A tryptophan sits in a loop of our target, a bacterial DUF2442 domain-containing protein, and our starting antibody Fv gathers side chains from both its chains around it. Every structure and binding outcome here comes from computation, not experiment.

The target: MNSIYLVEAKYVDNYRIFLKFNTGESGVVDLEDLIMKYKVAAPLQDPQKFSEFFLDSWPTLAWECGFDVAPESLYYRLTRNVAPGLKVA

The starting antibody: VH: QVQLQQSGPRLVRPSQTLSLTCAISGDSVSSDGIIWSWIRQSPSRGLEWLGRTRFVDEVFNKYAVSVESRITVNPDTSRNQFTLQLNSVTPEDTALYYCAREKGFLFDTDYFDYWGQGTLVTVSS VL: QSALTQPASVSGSPGQSITISCTGTSSEVDDIDYVHWYQQHPDKAPKVLLYEDSKRASGVSSRFSGSKSGNTASLTISGLQAEDQADYHCQSLLFSHRAVFGGGTKLTVL

Predicted complex (target, then binder):
Amino acid sequence: MNSIYLVEAKYVDNYRIFLKFNTGESGVVDLEDLIMKYKVAAPLQDPQKFSEFFLDSWPTLAWECGFDVAPESLYYRLTRNVAPGLKVA
Amino acid sequence: QVQLQQSGPRLVRPSQTLSLTCAISGDSVSSDGIIWSWIRQSPSRGLEWLGRTRFVDEVFNKYAVSVESRITVNPDTSRNQFTLQLNSVTPEDTALYYCAREKGFLFDTDYFDYWGQGTLVTVSS
Amino acid sequence: QSALTQPASVSGSPGQSITISCTGTSSEVDDIDYVHWYQQHPDKAPKVLLYEDSKRASGVSSRFSGSKSGNTASLTISGLQAEDQADYHCQSLLFSHRAVFGGGTKLTVL
């Protein structure tokens, strides 16, 4: 398995979400630094709005305000490893 | 050497479905970790990304908001190609359509390293 | 309305240097991350020129260089040549996952 996607996401607290990938790897990530980086993510600084994420059709984390996060970036945050199958030019 | 060869009609009537094909050589449409995209170009809107597909355990897609209600992108592993279907076209869909291979998935680095030759599609009565 | 703004046209003479800018709009993107650049000659498909702000694609002359400061990326072409006359497009990701292109810049070599 060289490509990854999310199979499960559950809100924990503050800006933390439990994630499970198709690889079977799972755990909690903290996304505070990420949502502070982008203007479109500003509404998500409210933890209630942050908790209202969903898995989109890719699938990955997405929010109604239009913010989403690449599953490879989430995988790196969880594992500190580059996603399996990511090709370097 | 990766090459993308496009085919499809150049004239489509309003309300019909636009269908285009991108044949791949030098790579596989089902290659693990590879993404395939459709992009169009018009004088009024410039280059506009339409959507992407990838094959993992199944086909996954993501589409631009502007077309997501009308677009379908499908890989065909038996012919090593992928297709674009755009339903209910109007003259505003007149554009030069490109298929492309997408690279660089880590930390917002995605770019398009190989492009098809382009197919000009005119939507007119 | 693109989320990335480029000048519509730029001109220069052979041997000069020119710079094309690509700026994220404040209404949709606050910071742009990596920016990629494409060259498109008349009647040809775009071809990747630079990726990840400043890395040259295979076979691209060192006359082409890129930089980014804040919300603005720049493509610089030094030693301008007639064959550099083309359209140039910048591209980034909207909200980290959706591709967006600038409006394009037509470079004329006089």

Numbering runs sequentially along each chain. Antibody residues are marked heavy or light; all others, including that tryptophan, W58, are the target's.

Heavy D32 hydrogen-bonds to N2 and S3, heavy R52 rests against W58, and heavy R54 hydrogen-bonds to the backbone of I4 and W58. Does heavy D32S+R52I+R54K make the antibody bind better? No, it is predicted to bind worse. Both new side chains at W58 still touch it, but those hydrogen bonds vanish, which probably explains the decline.

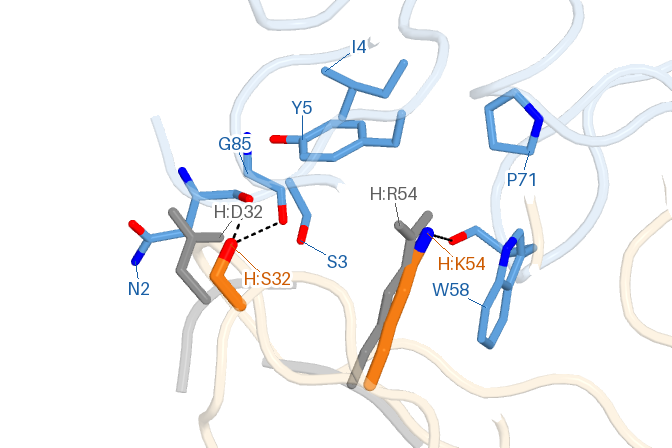
Heavy R54K and D32S near N2, S3, I4 and W58, with old side chains gray, new ones orange and target residues blue. Only one of the repeated predictions is pictured each time, with dashes for its possible hydrogen bonds; some don't hold up in repeat predictions, and the text doesn't count them.

Heavy F107 touches Y76, light F95 touches V40, and light S96 hydrogen-bonds to the D68 backbone. Is heavy F107A + light F95K+S96R an improvement on the start? No, it is a large predicted step backward. No reliable bound structure emerges; trading two aromatic rings away while adding positive charge may be responsible.

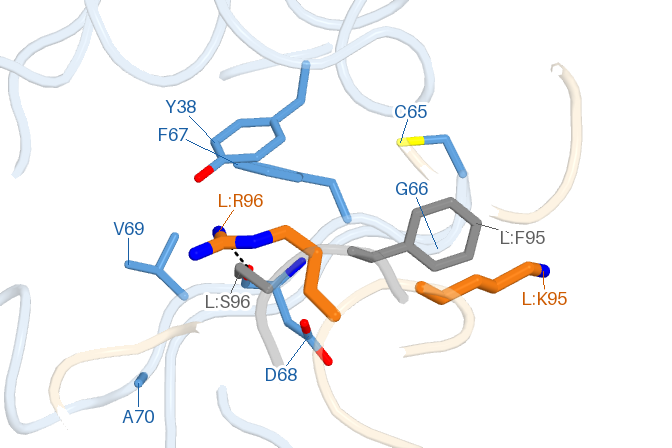
Light S96R and F95K near Y38, F67 and D68.

Heavy F105 lies against E72 and L86, light S26 grazes K39, and light E28 has no stable contact. Should we prioritize heavy F105Q + light S26L+E28D? Yes, predicted binding rises, and this becomes the working design. Light D28 forms a salt bridge with K39, and light V29 and F95 pick up K37 and Y38, while heavy Q105 only brushes E72. The new charge pair plausibly helps, though no substitution is isolated.

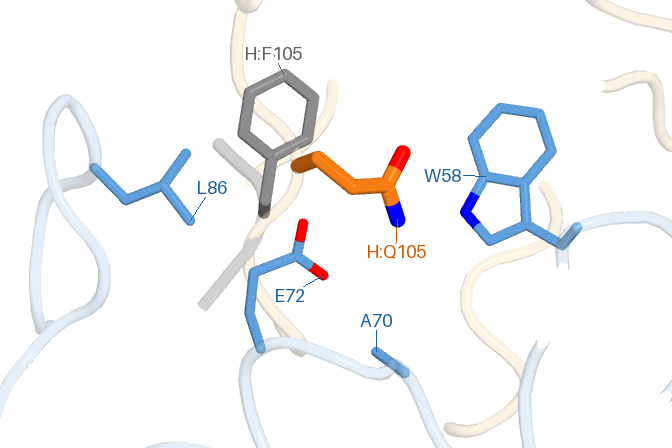
Heavy F105Q beside E72 and L86.

Heavy R54 still holds the backbone of I4 and W58, while light S96 now merely skims D68. True or false: heavy R54W + light S96Y would cost binding? True, and the predicted loss is large. The antibody sits differently, with heavy W54 against E72 and light Y96 hydrogen-bonded to D56. The bulky rings apparently do not fit the earlier arrangement.

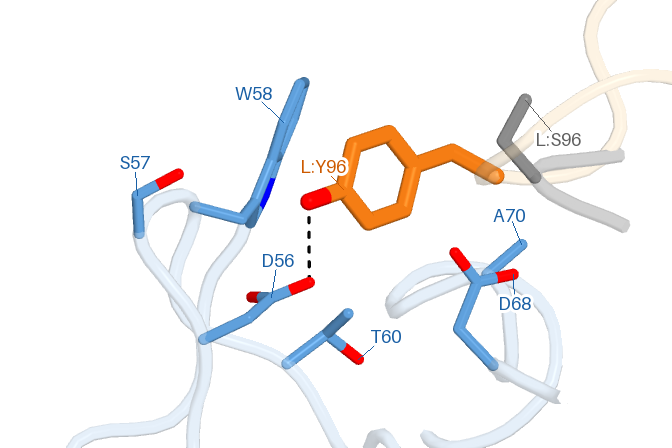
Light S96Y near D56, W58 and D68, with the old binder laid onto the new pose.

Heavy L106 and light Y34 make no lasting contact, and light S96 skims D68. How would you describe the impact of heavy L106I + light Y34I+S96D? Negative, the prediction says. Heavy I106 reaches V82 and L86, but light D96 puts one carboxylate beside another at D68, a likely source of repulsion.

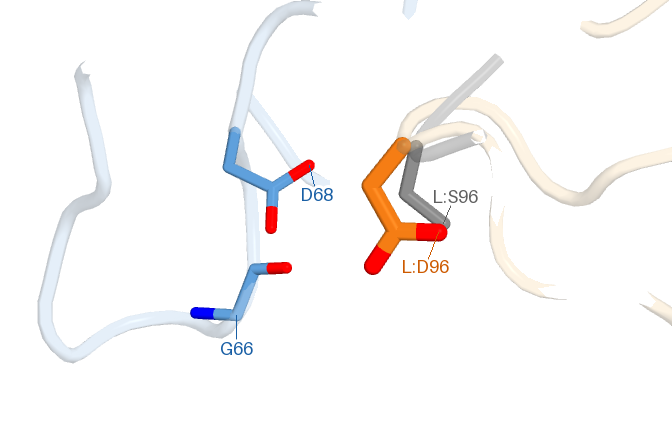
Light S96D beside G66 and D68.

Heavy V56 touches S3 and Y5, heavy F107 touches S73, and light S27 grazes K39. Can heavy V56Q+F107H + light S27Q be regarded as beneficial? No, it is computed to be detrimental. Heavy H107 meets Y76, but heavy Q56 leaves Y5, and heavy D32 and D57 lose hydrogen bonds to S3 and Y5. A looser hold on the target's N-terminus may be the cost.

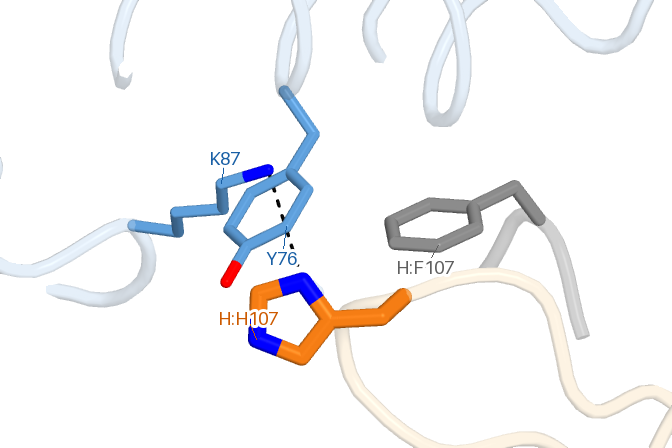
Heavy F107H near Y76 and K87, with the old binder laid onto the new pose.

Heavy I35 and R54 both press against W58, and heavy Q105 brushes E72. Does heavy I35W+R54F+Q105H improve binding? No, predicted binding falls sharply, and the antibody cannot be placed with confidence. Phenylalanine cannot supply arginine's hydrogen bonds, and the added rings may crowd W58.

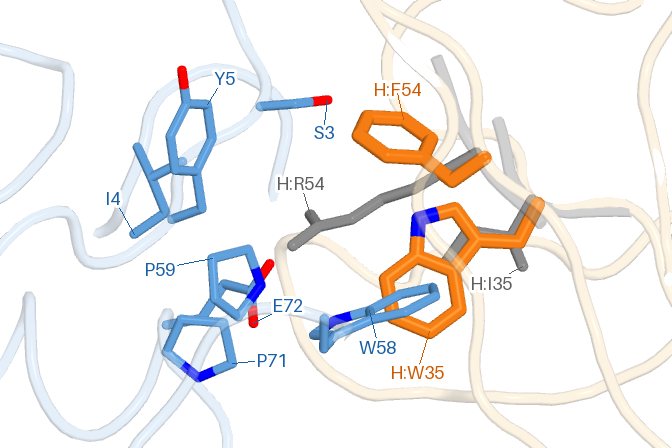
Heavy R54F and I35W near I4 and W58, laid onto the earlier design's pose.

Light R98 forms a salt bridge with D68. Is light R98L an improvement over the working design? No, it is predicted to be on par, and is not kept. The leucine hardly reaches D68, suggesting that this salt bridge is dispensable.

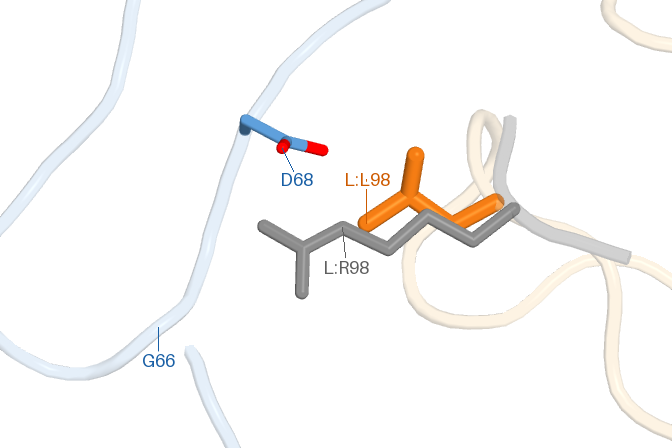
Light R98L beside G66 and D68.

The backbone of heavy N61 hydrogen-bonds to S57, heavy D108 has no stable contact, and light F95 nestles against Y38 and F67. Should we prioritize heavy N61R+D108S + light F95L? No, modelled binding falls. Heavy R61 still holds S57, but light L95 only grazes D68 and V69. Lost aromatic packing is a reasonable suspect.

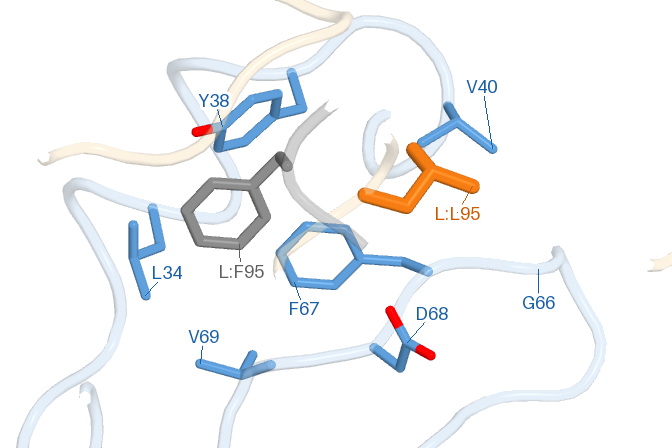
Light F95L near Y38, V40 and F67.

Heavy Q105 brushes E72, while heavy V59 and light D31 lack steady target partners. True or false: heavy V59P+Q105D + light D31V would cost binding? True, much predicted binding is lost. Heavy D105 skims L86 through A89, light H97 leaves W58, and light V29 leaves K37. These shifts hardly explain so large a drop; perhaps proline strains its loop.

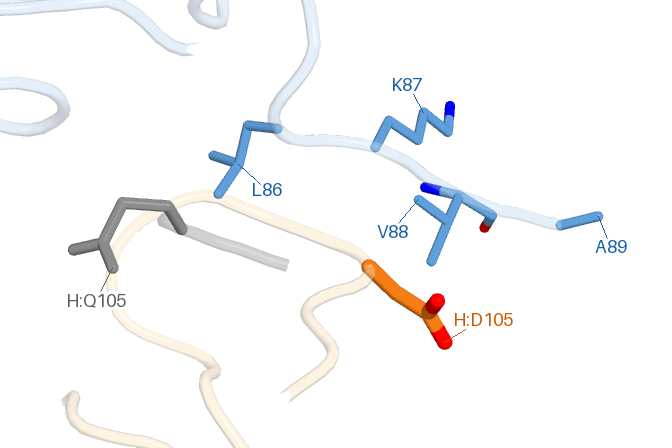
Heavy Q105D near L86 through A89, with the old binder laid onto the new pose.

Light D53 has no stable contact, and light R98 pairs with D68. What is the impact of light D53N+R98L? Positive, by prediction, and both enter the working design. Heavy N61 gains a backbone-to-backbone hydrogen bond with S57, and heavy F107 reaches E72. Since light R98L alone is neutral, light D53N seems to matter, by itself or in combination. It makes no steady contact, so its effect is presumably indirect.

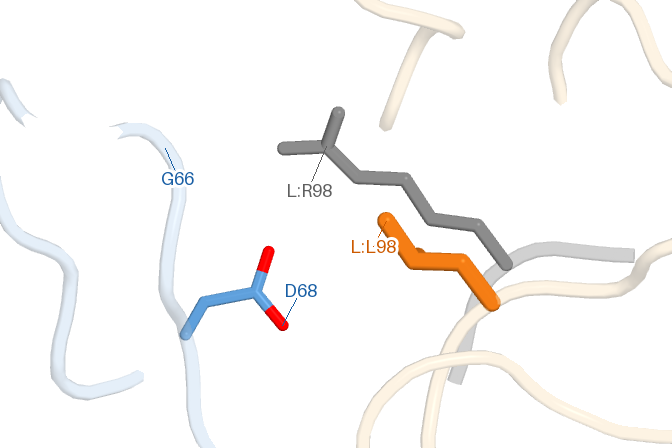
Light R98L with G66 and D68.

Heavy R52 rests against W58, light Y34 has no steady partner, and light S96 now hydrogen-bonds to Y38. Can heavy R52Y + light Y34L+S96R be called beneficial? No, it is predicted to be severely detrimental, leaving no trustworthy structure. Every design that enlarges light S96 has fared worse, hinting at limited room, though always alongside other substitutions.

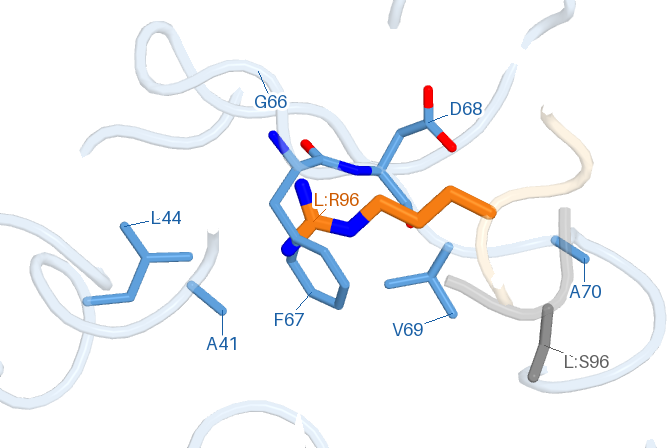
Light S96R near F67 and D68, laid onto the earlier design's pose.

Heavy D32 hydrogen-bonds to S3, heavy R54 holds the backbone of I4 and W58, and heavy D108 remains unengaged. Does heavy D32S+R54S+D108G bind better? No, it is expected to bind far worse, and its placement is uncertain. Serine is probably too short to make the bonds of heavy R54, whose replacement by lysine or aromatics also accompanies losses.

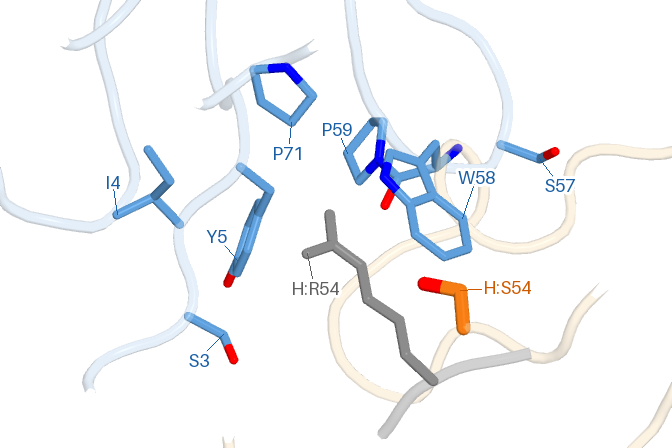
Heavy R54S near I4 and W58, laid onto the earlier design's pose.

Heavy D32 bonds to S3, heavy F107 covers E72, S73 and Y76, and light S27 shares a backbone hydrogen bond with K39. Is heavy D32Y+F107Y + light S27W an improvement? No, it is computed to be level, so the working design stands. Heavy Y107 keeps the same partners, heavy Y32 meets M1 and S3, and light W27 meets K37 and Y38. New contacts may offset lost hydrogen bonds.

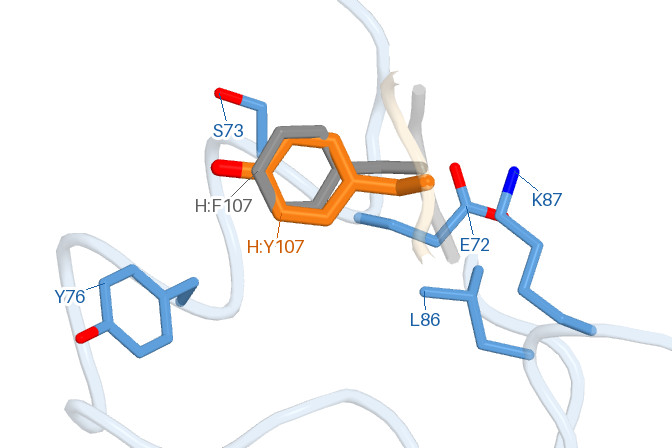
Heavy F107Y beside E72, S73 and Y76.

Light L26 has no stable contact. Should we prioritize light L26S, which restores the starting residue? Yes, predicted binding rises, and we keep it. The serine makes no steady contact either, but light S27 gains hydrogen bonds to the backbone of K37 and K39, and light D28 reaches V40. A small polar residue probably lets this loop settle closer.

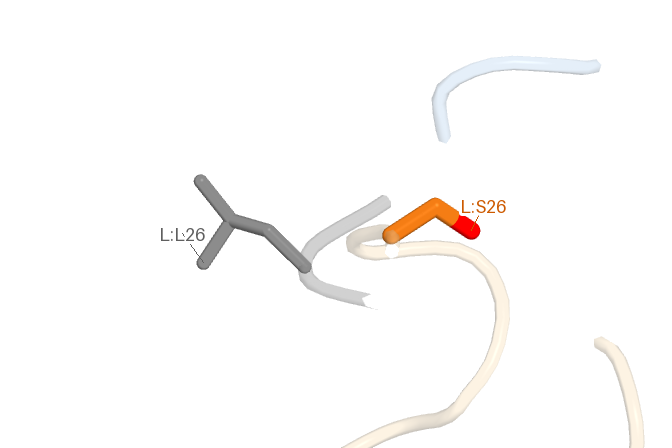
Light L26S, with no target residue close enough to draw.

The best design overall carries heavy F105Q + light E28D+D53N+R98L. Its interface is confidently modelled, and it is predicted to bind far better than the start.

Its sequence: VH: QVQLQQSGPRLVRPSQTLSLTCAISGDSVSSDGIIWSWIRQSPSRGLEWLGRTRFVDEVFNKYAVSVESRITVNPDTSRNQFTLQLNSVTPEDTALYYCAREKGQLFDTDYFDYWGQGTLVTVSS VL: QSALTQPASVSGSPGQSITISCTGTSSDVDDIDYVHWYQQHPDKAPKVLLYENSKRASGVSSRFSGSKSGNTASLTISGLQAEDQADYHCQSLLFSHLAVFGGGTKLTVL

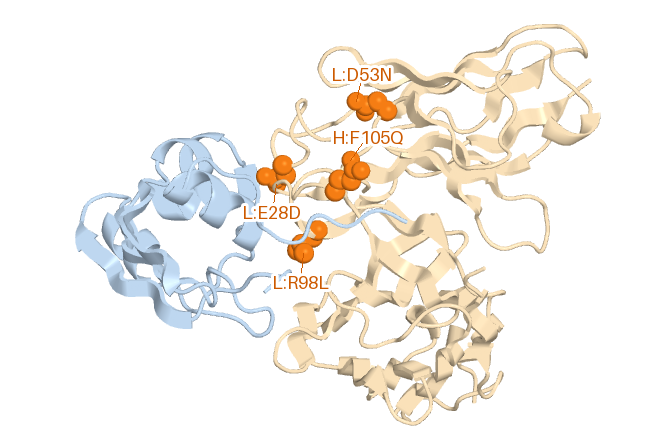
The final complex, target pale blue and binder pale orange, with side chains that differ from the start as orange spheres.

So what does this target want? The predictions favor surrounding W58 with heavy I35, R52, R54, F60 and K62, keeping arginine at heavy 54 to bond to the target's backbone. They favor hydrogen bonds from heavy D32 and D57 to the N-terminus, acidic light D28 and D30 near K39 and K37, and aromatic rings at light 95, against Y38 and F67, and at heavy 107. Small serines suit light 26 and 96, and neutral residues suit light 53 and 98 together. With the caution that most substitutions are tested in groups, they argue against crowding W58, replacing heavy R54, or putting bulk or charge at light 96.